# Shaping a minibinder for nucleoside 2-deoxyribosyltransferase

The target is nucleoside 2-deoxyribosyltransferase from a Gemmatimonadota bacterium.

Target sequence: MNNEINDPILPEPKTEAAKQARKNFERQLKEQERQEQQIAFSILIWGMSPEKNDPIVKKRKDIGTQLLEDGHNAMFSEDLTNLSNDRDRSEKSNEFAQANAADLVIILIEDSPSALAEACDFCNHPDLAPKIYVMAPNSYKTGYAGQGALQELDEGYGGVYWYQEGEVEACHLLTQASKRVKARRSMAYRHKTRESN

Starting binder: MSEISKAKKLKARNFVYNYIKFNVRILKELIGDGPTEEIKKIFLNQTLFYINKYLEEYFDVSEEVIEELVEEAEETIKEILKKL

Every structure and binding effect described here is inferred by computation, not observed in an experiment.

## The target loop around T81

Step 1. What do the binder mutations L27M and Q46L do?

Result: The pair is predicted to diminish binding. M27 reaches target L83, but L46 trades a hydrogen bond to the target's N82 backbone for packing on T81. Binder I26 and L30 also lose loop contacts, which may offset the gains. The starting binder remains the working design.

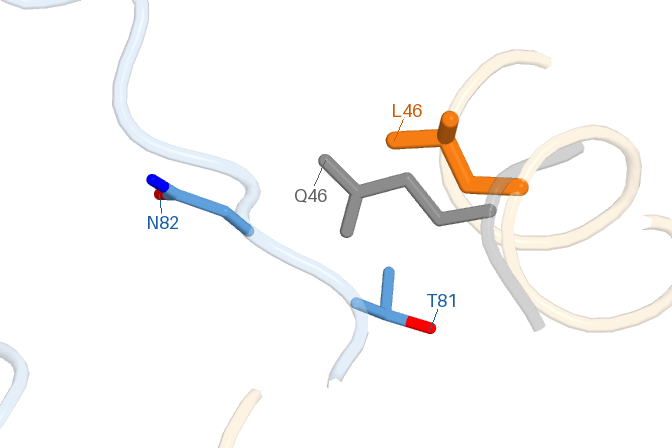
Q46L beside target T81 and N82, with the old side chain gray, the new one orange and target residues blue. Here and below, any dashes link polar atoms that lie close in one sampled model; a bond that most other predictions lack is treated as absent in the text.

Step 2. How do N23Q and I42E fare?

Result: Predicted binding is improved, and both enter the working design. Q23, on helix 1, keeps its hydrogen bonds to target T81, while its longer side chain adds packing on L80 and T81. On helix 2, E42 packs on target L83, which isoleucine only grazed, and hydrogen-bonds to S84. Either could explain the gain.

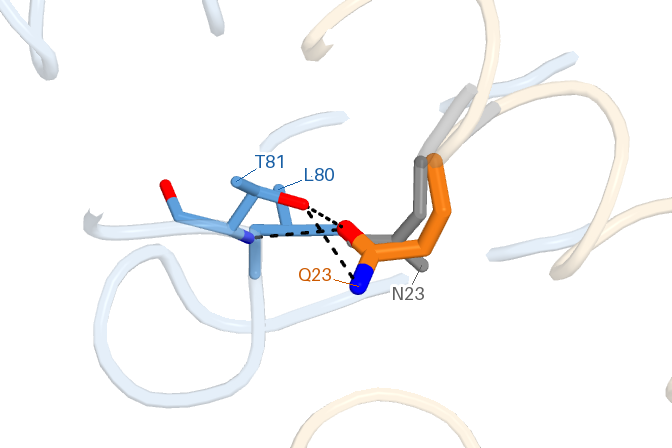
N23Q with target L80 and T81.

## The far end of helix 1

Step 3. What happens with L30M and I31M?

Result: The calculation disfavors them. M30 keeps leucine's packing partners, but its backbone bonds to target R89 instead of S90. M31 slips off target L83, and binder E29 loses its salt bridge to K92. Flexible methionines may hold this region less well than branched side chains.

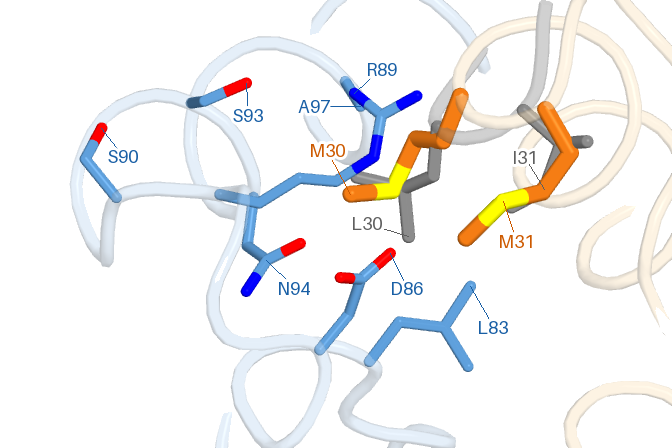
L30M and I31M near target L83, R89, S90 and A97.

Step 4. What about R25N and L30N?

Result: This variant is expected to be a weaker binder. N25 is too short to keep arginine's contacts with target S42 and A101. N30 hydrogen-bonds to the target's L83 backbone but gives up packing on L83, N94 and A97, probably a poor exchange.

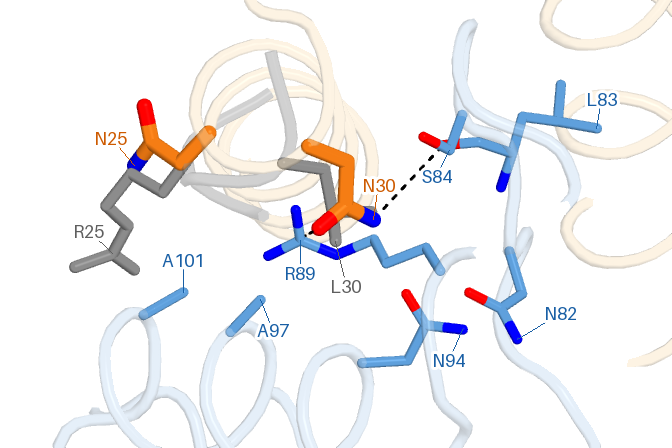
L30N and R25N near target L83, N94, A97 and A101.

Step 5. How does the binder respond to I26L and E29D?

Result: Predicted binding is essentially unchanged, so neither is kept. L26 holds target A97 and Q98 but leaves L80 and T81, while the shorter D29 loses the K92 salt bridge. New contacts from binder L30, I31 and I39 to the target loop may compensate.

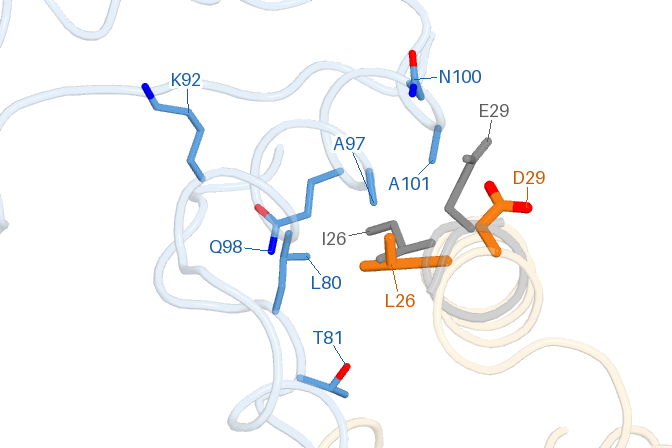
I26L and E29D near target L80, K92, A97 and Q98.

Step 6. What follows from R25F and I31V?

Result: The design is predicted to bind more weakly. F25 still rests on target A101, but its ring cannot make arginine's hydrogen bond to S42. The smaller V31 loses target L83 and R89. Either loss could be responsible.

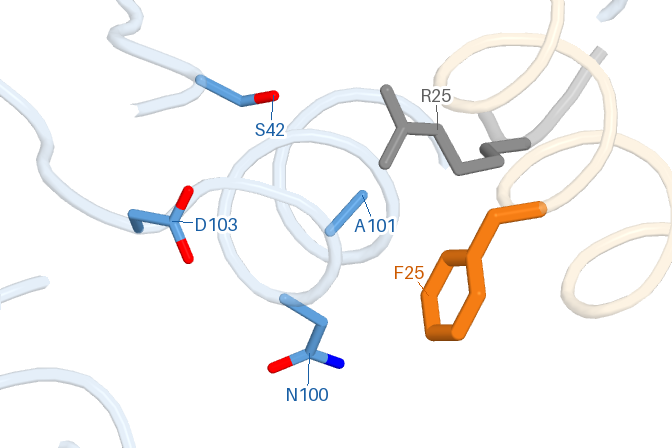
R25F near target S42, A101 and D103.

## Helix 2 and its neighbors on helix 1

Step 7. What is the effect of Q46N and Y50V?

Result: Together they are predicted to boost binding, and both join the working design. Surprisingly, the hydrogen bonds to the target's N82 and E78 backbones disappear, though V50 still packs on D79. Meanwhile, binder E42 gains a salt bridge to target R87, and L30 reaches N82. Smaller side chains may let the loop settle differently.

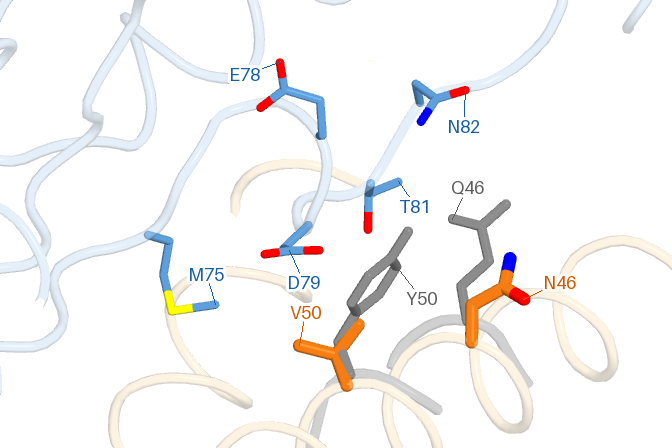
Y50V and Q46N near target E78, D79 and N82.

Step 8. Where do F22Y and Y58A lead?

Result: Predicted binding is sharply reduced. Y22 keeps phenylalanine's packing, and its hydroxyl allows a hydrogen bond to the target's Q98 backbone. A58 removes the ring that covered target T65 and L68. That lost cover is a plausible cause, though this pair cannot establish it.

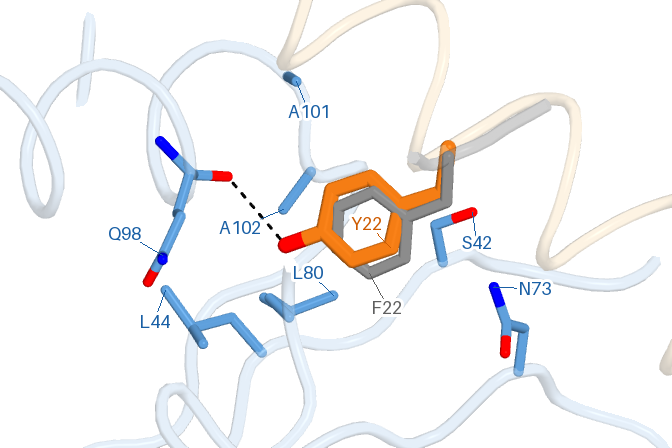
F22Y among target S42, L80, Q98, A101 and A102.

Step 9. How do I26Q and Y54M perform?

Result: The calculation strongly disfavors this pair. Polar Q26 leaves the patch formed by target L80, T81, A97 and Q98 for L83. M54 retains target L68 but loses M75 and D79, including the hydrogen bond that tyrosine's hydroxyl allowed. Both helices appear to lose an anchor.

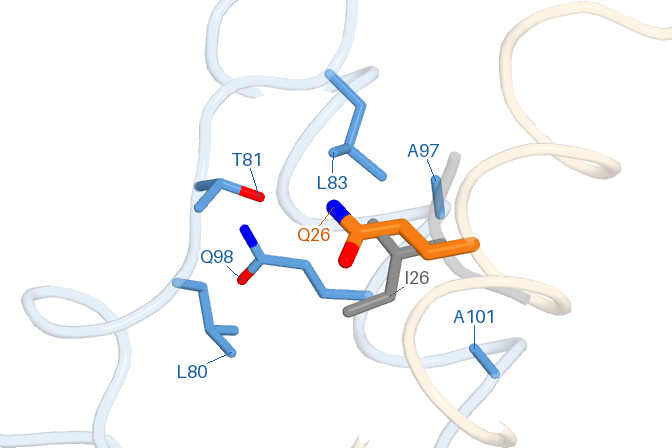
I26Q near target L80, L83, A97 and Q98.

Step 10. What comes of K8N and V50A?

Result: A weaker binder is expected. Neither residue at position 8 makes lasting contact with the target. A50 only brushes target D79, and binder E42 loses its R87 salt bridge. Alanine may be too small here, although an indirect effect of K8N remains possible.

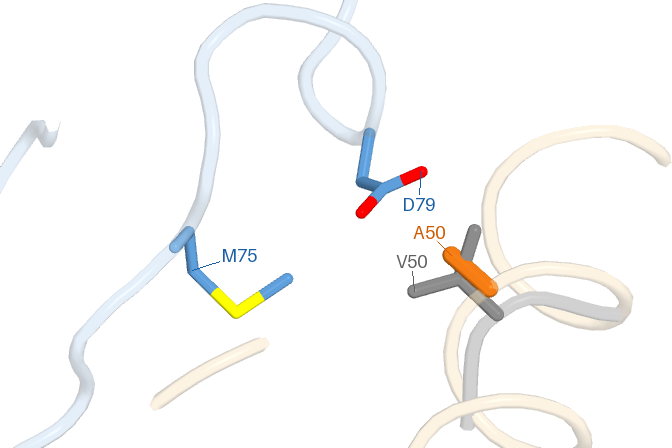
V50A near target M75 and D79.

## The binding face of helix 1

Step 11. What do Y19A and F22W change?

Result: Predicted binding stays about level, and the working design stands. A19 gives up packing on target M75 and a hydrogen bond to the D79 backbone. The larger W22 keeps phenylalanine's partners and reaches target I43 and L44. These effects may cancel, or both may be small.

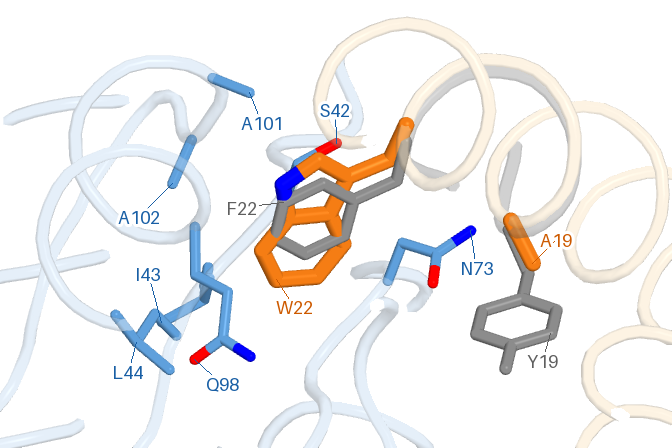
F22W and Y19A near target S42, I43, L44 and N73.

Step 12. What happens when F15L accompanies I26Q?

Result: The design is predicted to bind far more weakly. L15 loses target M75 and scarcely reaches L68 and N73, all of which the ring covered. Q26 again leaves target L80, T81 and Q98. Its presence in another steep decline suggests that position 26 needs a hydrophobic side chain.

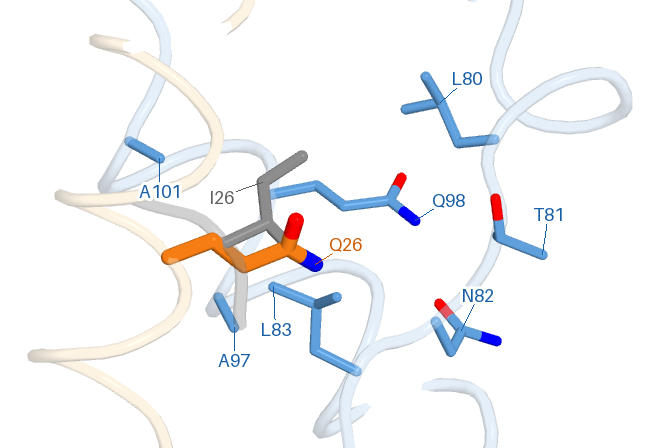
I26Q beside target L80, T81, L83 and A97.

Step 13. How does F22W fare alongside L30I?

Result: The calculation shows no clear preference, so neither is adopted. W22 again extends to target I43 and L44. I30 keeps target L83 and A97 and adds R89, but loses the backbone bonds to S90. The extra surface of tryptophan brings no evident net benefit in either pairing.

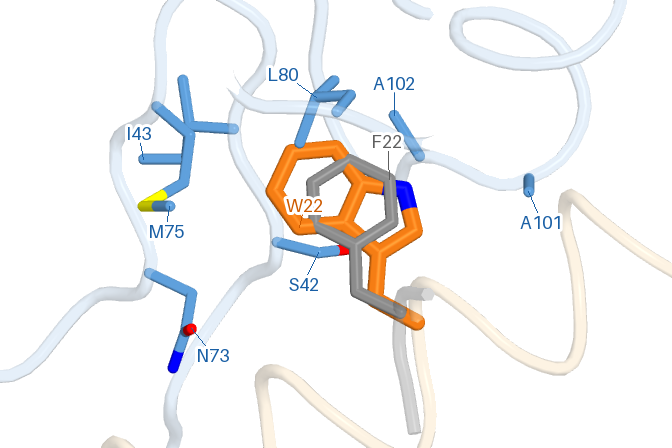
F22W among target S42, I43, M75, L80 and A101.

Step 14. What about F15M and Q23R?

Result: They are predicted to diminish binding greatly. M15 packs only on target M75, abandoning L68 and N73. R23 loses glutamine's hydrogen bonds to target T81 and merely skims the loop. Both the flat ring and the neutral amide may be hard to replace.

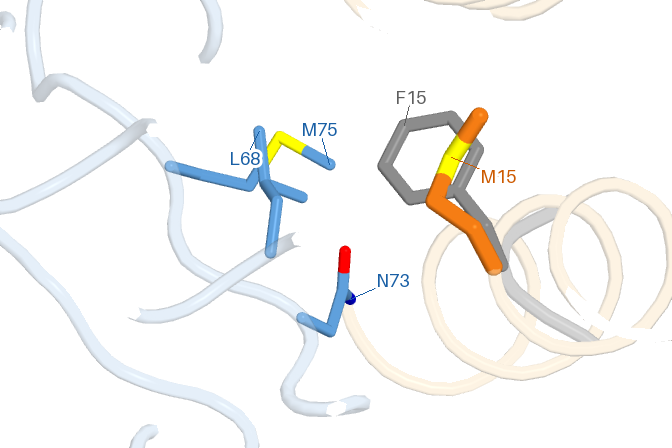
F15M with target L68, N73 and M75.

Step 15. What is the effect of R25E and E29F?

Result: Predicted binding is reduced. E25 still packs on target A101, but its carboxylate cannot donate arginine's hydrogen bond to that backbone. F29 adds packing on target F96 while forfeiting the K92 salt bridge. Since E29D lost that bridge without an overall penalty, its loss alone is an unconvincing explanation.

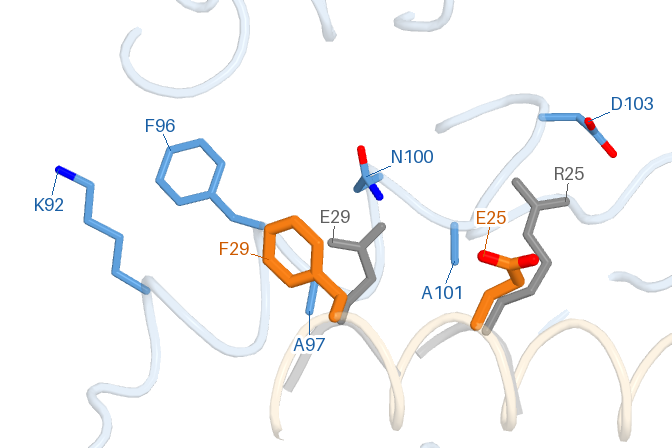
E29F and R25E near target K92, F96, A101 and D103.

Step 16. How do Y19A and F22Y behave together?

Result: Predicted binding hardly moves, and the working design is retained. A19 again sheds its bond to target D79, while Y22 bonds to the Q98 backbone and leaves M75. Tyrosine can evidently be tolerated here, which strengthens the suspicion about Y58A in step 8.

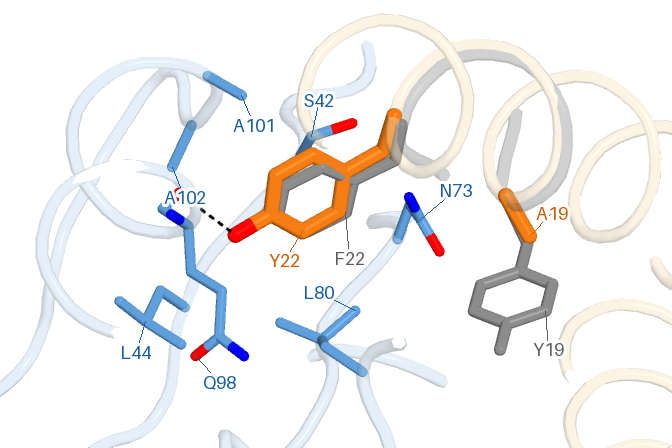
F22Y and Y19A near target S42, N73, L80 and Q98.

Step 17. What if F22Y is paired with R25F?

Result: This combination is disfavored by the calculation. Y22 bonds to target Q98 again but leaves S42, and F25 packs on A101 without arginine's hydrogen bond. Every replacement of R25 accompanies weaker predicted binding, though none is tested alone.

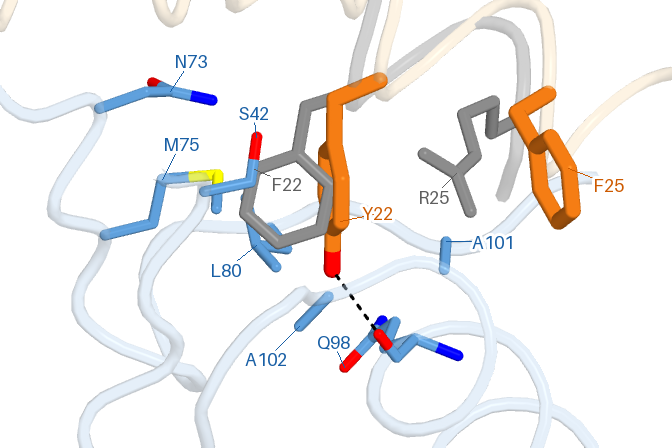
F22Y and R25F near target M75, L80, Q98 and A101.

## The interface this target favors

The best design comes from step 7 and carries N23Q, I42E, Q46N and Y50V. It has a confidently modelled interface and is predicted to bind much more tightly than the starting binder.

Final sequence: MSEISKAKKLKARNFVYNYIKFQVRILKELIGDGPTEEIKKEFLNNTLFVINKYLEEYFDVSEEVIEELVEEAEETIKEILKKL

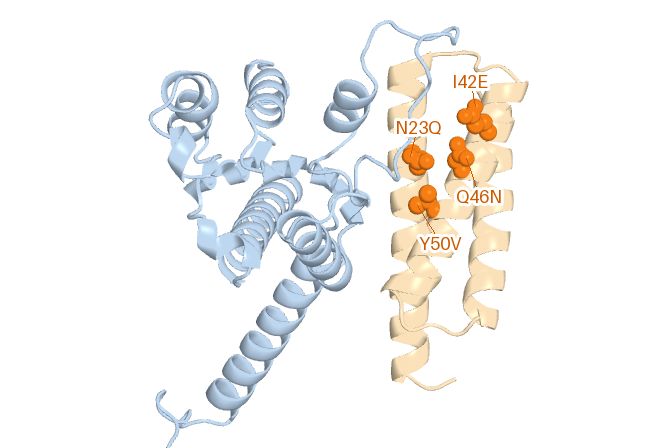
The whole final complex, with the target pale blue, the binder pale orange and side chains that differ from the start as orange spheres.

Because mutations come in pairs, preferences at single positions are inferences. The predictions favor aromatic cover on the target's T65, L68 and M75 surface, supplied by binder F15, Y54 and Y58. Binder position 22, against target L80, A101 and A102, accepts phenylalanine, tyrosine or tryptophan. Positions 26 and 30, beside target A97, favor leucine or isoleucine, and position 31 does best with isoleucine on target L83 and R89.

Among the polar contacts, the predictions favor binder Q23 bonding to target T81, R25 donating a hydrogen bond near A101, and E42 facing R87. Binder K11, K53 and E57 form salt bridges with target E69, D79 and K61, but go untested. The compact pair N46 and V50 suits the target loop, while Y19 appears dispensable when position 22 holds a larger ring.

The changes to avoid, by these predictions, are removing the rings at 15, 54 or 58, making 26 or 30 polar, replacing R25, putting arginine at 23, and shrinking 50 to alanine.